# Shaping a nanobody against a possible transcriptional regulator

The target was a possible transcriptional regulator from the Terrabacteria group, perhaps a single domain of the full protein. Its modelled binding site was mostly helical and mixed charged with nonpolar side chains.

Target sequence: MTGLSNYFRTRAALVTGTVDAIVEREMSEVGVLAPTSAEDLVDALCGLIDYTNVANRTVTAARLVLFLEASHDPALREALARGRAAMEASAVSAFHRLGARDPQTAATAVMACAEGLILHRIARHDTADPRPTFELVVRAAVS

Starting nanobody: DVQLVESGGGLVQPGGSLRLSCAASESIANTKYEAWYRQGPGEQRELVAVILINGEIEYADSVKGRFTISRDNAKNMVYLLMSNLRPEDTAVYYCNRNYKRPWGQGTQVTVSS

All structures and effects described here were computed, not measured by experiment. Each round mutated the working design, the best binder so far, and was compared with it.

## CDR1 and CDR3

Round 1 tested Tyr33→His in CDR1, which on its own was predicted to favor binding. The tyrosine had rested against target Glu29, whereas histidine only grazed it, so the contacts did not explain the gain. His33 entered the working design.

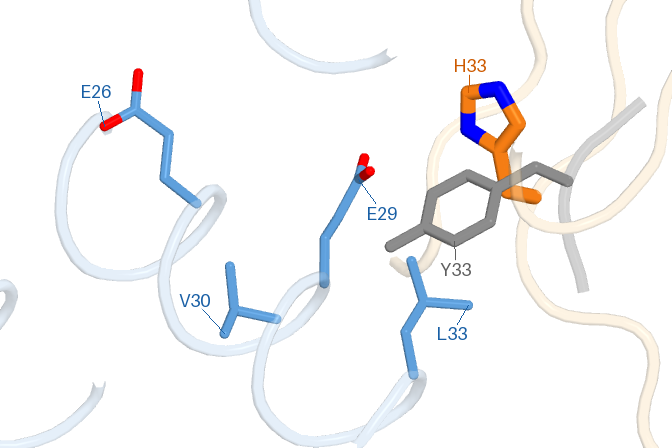
Tyr33→His near target Glu29 and Val30, with the old side chain gray, the new one orange and target residues blue. Throughout, dashed lines are the polar contacts of just the one model drawn; only those that persist from model to model count as bonds in the text.

In round 2, the predicted effect of Arg101→His on affinity was strongly detrimental. This CDR3 arginine had formed salt bridges with target Glu39 and Asp43 and lay against target Arg131 despite their like charges. The variant could not be placed reliably on the target, perhaps because histidine is shorter and mostly uncharged. Arg101 stayed.

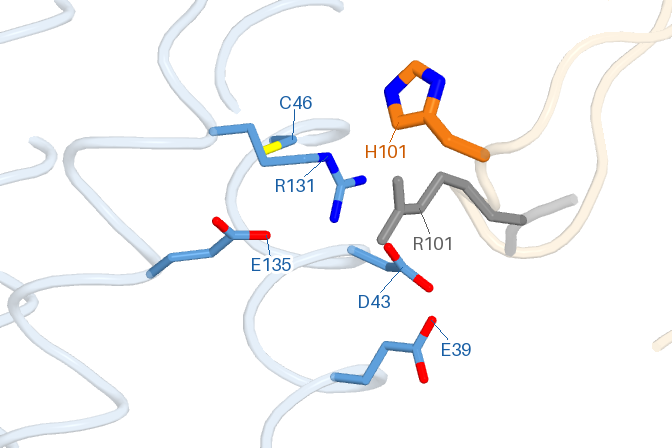
Arg101→His near target Glu39, Asp43 and Arg131.

In round 3, modelled binding with Arg101→Tyr worsened sharply. Again no dependable pose emerged, suggesting that a larger neutral ring could not replace the salt bridges either. The mutation was dropped.

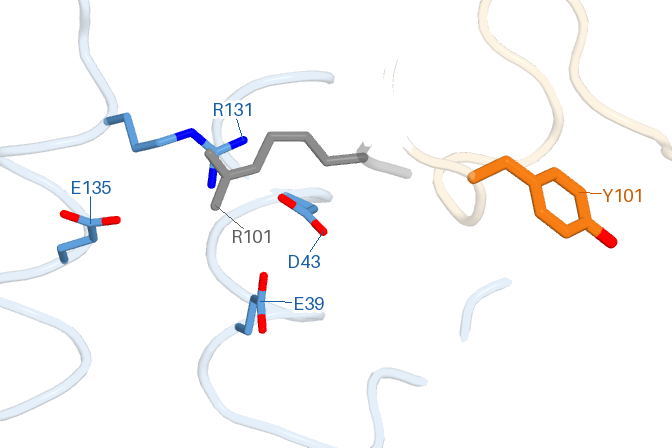
Arg101→Tyr laid onto the earlier pose, near target Glu39, Asp43 and Arg131.

## Along CDR2

Taken alone, Asn54→Asp in round 4 was predicted to disfavor binding. Both side chains merely brushed target Arg25, and the new negative charge formed no salt bridge. The contacts left the loss unexplained, and Asn54 was retained.

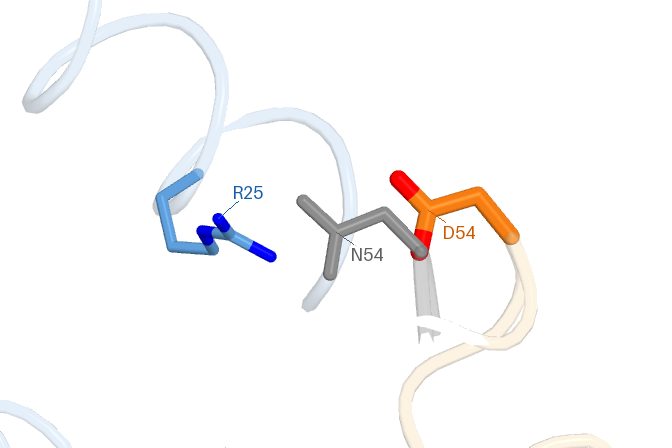
Asn54→Asp beside target Arg25.

Round 5 tested Tyr59→Phe, with essentially no effect on affinity expected. Tyrosine had made no consistent target contact and phenylalanine scarcely reached target Val54, so the hydroxyl probably contributed little. The working design kept Tyr59.

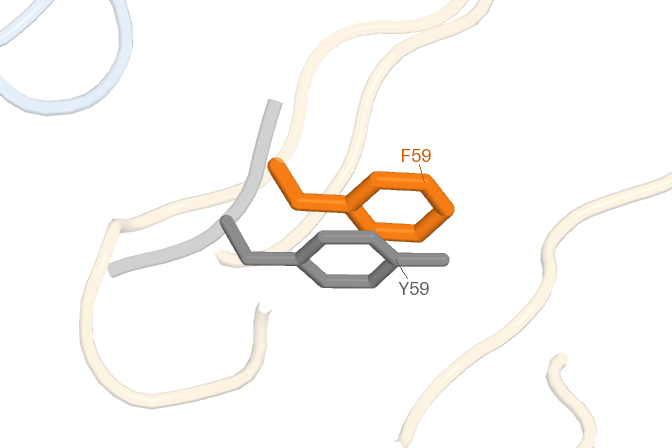
Tyr59→Phe, with no target residue close enough to be drawn.

In round 6, computed binding with Glu56→Arg improved. Glutamate had paired with target Arg25. Arginine instead packed against target Glu29, formed a salt bridge with it and hydrogen-bonded to target Tyr51. Binder His33 also gained a hydrogen bond to the backbone of target Val30, and binder Tyr99 settled against target Val30 and Asp43. These gains apparently outweighed placing a like charge near target Arg25 and losing that residue's salt bridge to binder Glu58. Arg56 was carried forward.

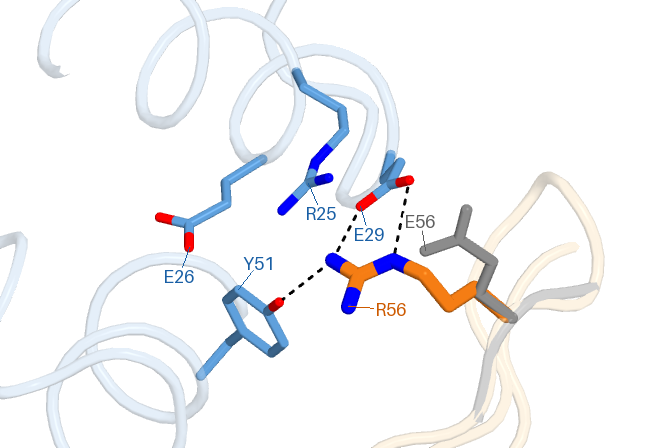
Glu56→Arg near target Arg25, Glu29 and Tyr51, with the old binder laid onto the new pose.

## CDR3 beside target Arg131

By itself, Arg101→Trp in round 7 was predicted to disfavor binding strongly. Arginine, still against target Arg131, had by then formed a salt bridge with target Glu135. Tryptophan gave no trustworthy pose. Three different rings had thus fared alike, suggesting a need for a long, flexible, positive side chain, and Arg101 remained.

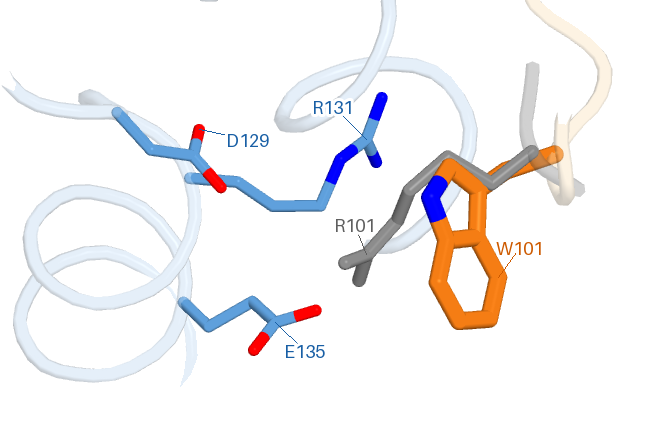
Arg101→Trp laid onto the earlier pose, near target Asp129, Arg131 and Glu135.

In round 8, the expected effect of Tyr99→Leu on affinity was severely detrimental. Tyrosine had covered target Val30, Asp43 and Gly47. Leucine kept a backbone hydrogen bond to target Arg131 but packed against target Cys46 instead, while binder His33 lost its hydrogen bond and binder Arg101 its salt bridge. A flat ring probably suited the surface over glycine better than a branched chain. Leucine was rejected.

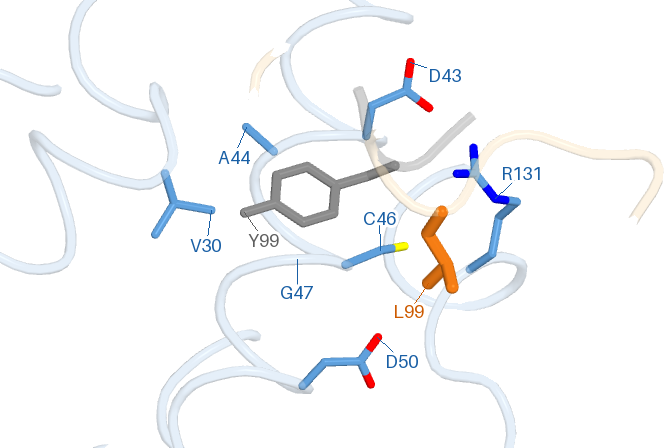
Tyr99→Leu near target Val30, Cys46, Gly47 and Arg131.

## CDR2 and neighboring CDR1

In round 9, predicted binding with Asn54→Met worsened greatly. Asparagine had come to hydrogen-bond with target Glu29, which a methionine side chain cannot do. Methionine lay against target Ile22 and Arg25 in a shifted pose, and binder His33 lost its contacts with target Val30. Together with the aspartate result, this suggested a preference for a small, neutral, polar residue. Asn54 stayed.

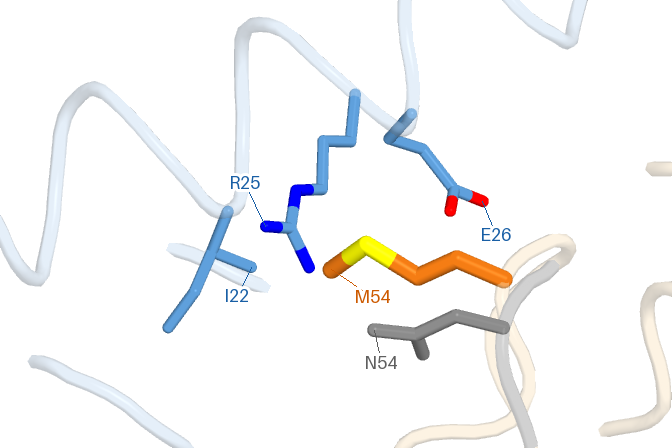
Asn54→Met near target Ile22, Arg25 and Glu26, with the old binder laid onto the new pose.

Taken as a pair, Leu52→Phe + Glu58→Asp in round 10 were predicted to favor binding. Phenylalanine packed against target Glu29 and Tyr51, as leucine had. The shorter acid at position 58 stayed against target Tyr51, added a hydrogen bond to it and exchanged contact with target Ala55 for Val54. Binder framework residues Glu46 and Leu47 gained hydrogen bonds to target Asn53, although binder Ile53 and Tyr99 lost some contacts. This round could not apportion the credit, and both mutations were adopted.

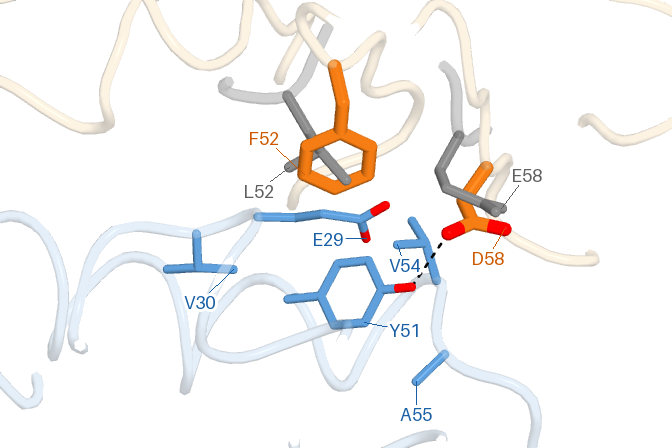
Leu52→Phe + Glu58→Asp near target Glu29, Tyr51 and Val54.

In round 11, the computed effect of Lys32→Asn on affinity was detrimental. This CDR1 lysine had touched target Gly31, and asparagine added a hydrogen bond to that residue's backbone. However, the pose shifted, removing the packing of binder His33 against target Val30 and of binder Tyr37 against target Asp50. The new contacts seemingly failed to compensate, and Lys32 was kept.

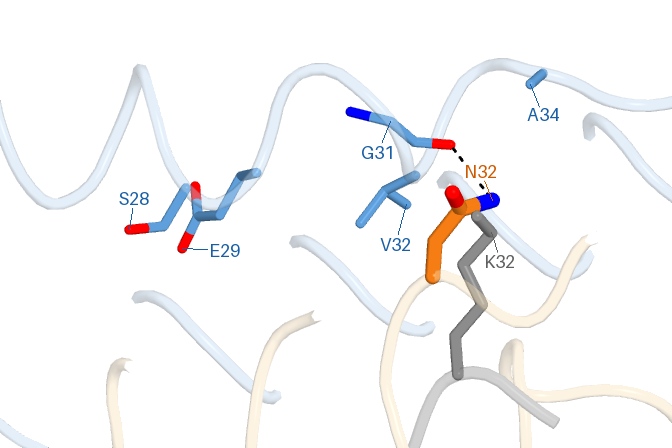
Lys32→Asn near target Ser28, Glu29 and Gly31.

## CDR3 over target Val30 and Gly47

Round 12 retested Tyr99→Leu in the updated working design, and modelled binding again worsened sharply. Leucine once more left target Val30 and Gly47 for Cys46. It gained a backbone hydrogen bond to target Arg131, but the framework's bonds to target Asn53 disappeared. The ring still seemed necessary, and leucine was discarded.

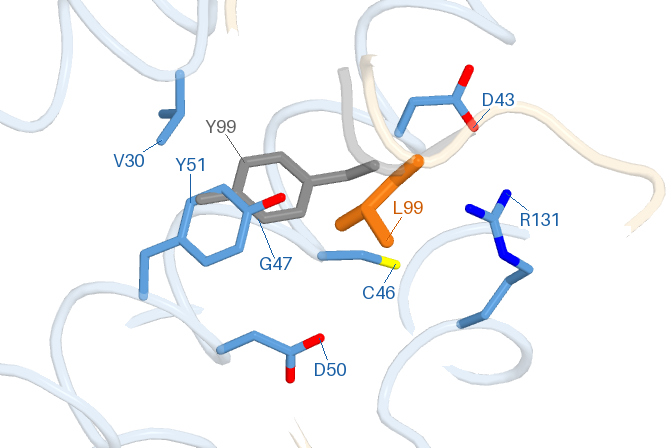
Tyr99→Leu near target Val30, Cys46, Gly47 and Tyr51.

On its own, Tyr99→Phe in round 13 was predicted to favor binding. Phenylalanine preserved the packing against target Val30 and Gly47, so the contacts did not account for the gain. Possibly the site suited an aromatic ring, while partly burying a hydroxyl carried a cost. Phe99 joined the working design.

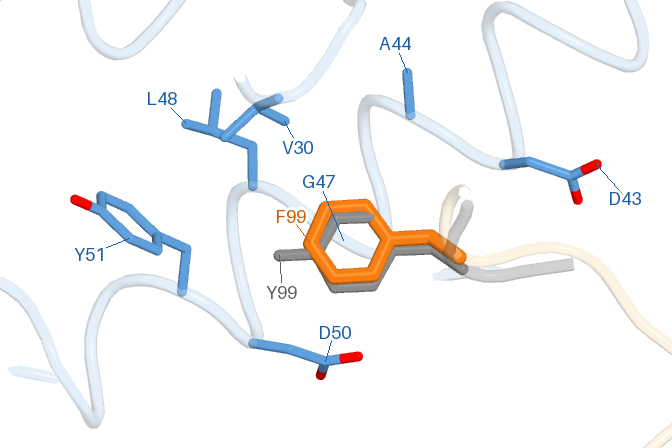
Tyr99→Phe near target Val30, Gly47 and Leu48.

## The loops around target Glu29

In round 14, the predicted effect of Phe52→Asn on affinity was detrimental. The CDR2 ring had lain against target Glu29 and Tyr51, whereas asparagine hardly reached Tyr51. Binder Asn54 also lost its hydrogen bond to Glu29, and binder Asp58 its packing against Tyr51. Nonpolar bulk here probably supported the neighboring contacts, and Phe52 remained.

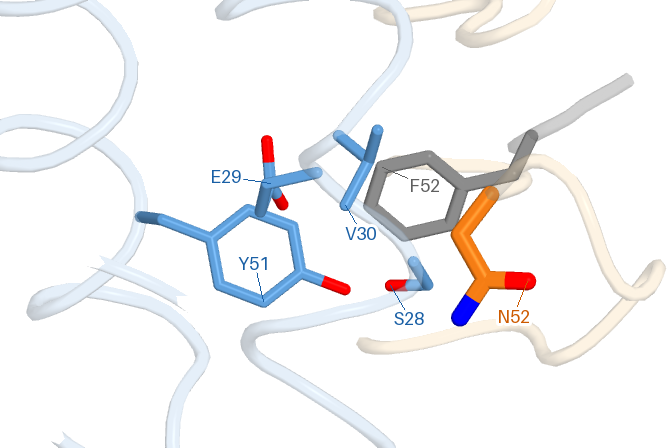
Phe52→Asn near target Glu29 and Tyr51.

Round 15 repeated Lys32→Asn, and computed binding held. Lysine by then only skimmed target Glu29 and Gly31, and asparagine made no lasting contact, although binder His33 lost its hydrogen bond to target Val30. The contrast with round 11 suggested that this position's influence depended on the surrounding design. Lys32 was retained.

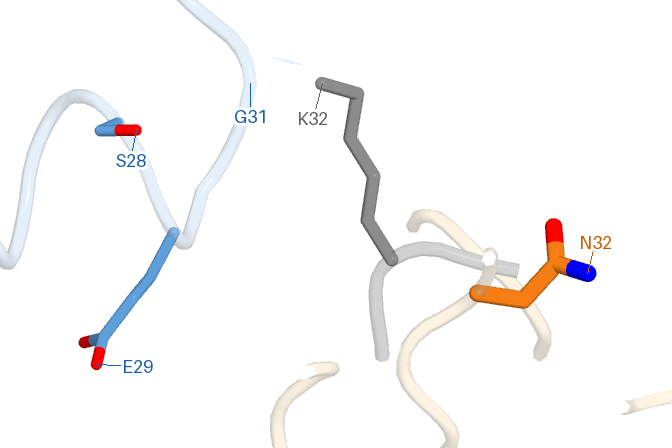
Lys32→Asn beside target Ser28, Glu29 and Gly31.

Taken alone, Arg56→Gly in round 16 was predicted to disfavor binding. Removing the side chain eliminated the salt bridge to target Glu29 and the hydrogen bond to target Tyr51, leaving only a glancing contact with target Arg25. Binder Asp58 gained a salt bridge to Arg25, apparently too little to offset the loss. Arg56 stayed.

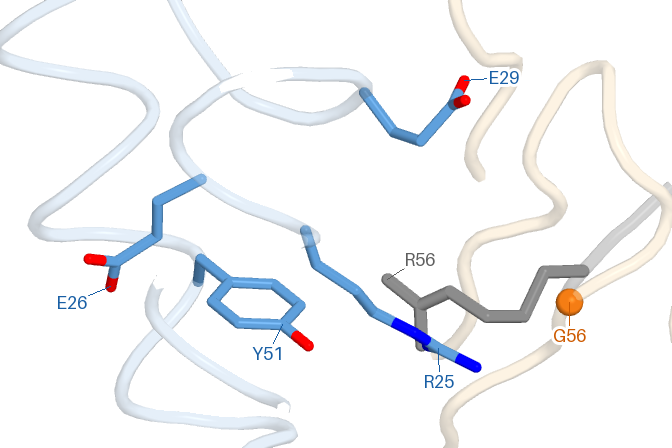
Arg56→Gly near target Arg25, Glu29 and Tyr51.

## The whole interface

The best design overall emerged from round 13 and carried Tyr33→His + Leu52→Phe + Glu56→Arg + Glu58→Asp + Tyr99→Phe. It was predicted to bind far better than the starting nanobody, through a confidently modelled interface.

Final nanobody: DVQLVESGGGLVQPGGSLRLSCAASESIANTKHEAWYRQGPGEQRELVAVIFINGRIDYADSVKGRFTISRDNAKNMVYLLMSNLRPEDTAVYYCNRNFKRPWGQGTQVTVSS

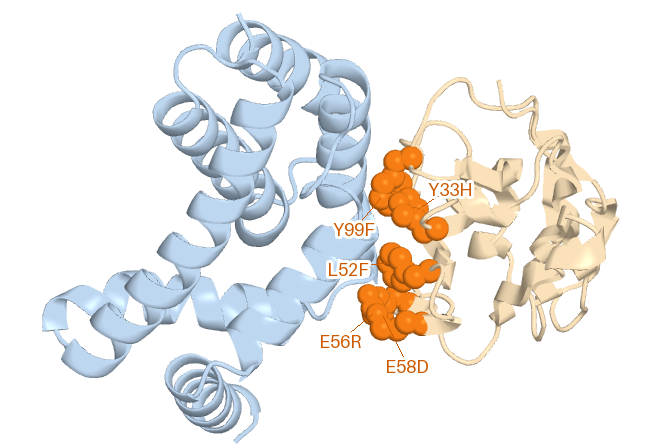
The final complex, with the target pale blue, the binder pale orange and side chains that differ from the start as orange spheres.

The predictions favored a CDR2 that closely surrounded target Glu29 and Tyr51. This meant nonpolar bulk at binder position 52, a neutral amide at 54 and an arginine at 56 long enough to reach both residues. Binder Asp58 also hydrogen-bonded to Tyr51, although it was never tested alone. In CDR1, histidine was preferred to tyrosine at 33 and bonded to the backbone of target Val30. Framework Tyr37 and Leu47, never mutated, lay against the target helix around Asp50.

In CDR3, the predictions favored an aromatic ring at 99, preferably phenylalanine, over target Val30 and Gly47, and arginine at 101 within reach of the target's acidic residues. The untested binder Lys100 paired with target Asp40 and Asp43. They disfavored rings at binder position 101, leucine at 99 and methionine at 54 most strongly, followed by aspartate at 54, asparagine at 52 and glycine at 56. Asparagine at 32 and phenylalanine at 59 offered no predicted benefit.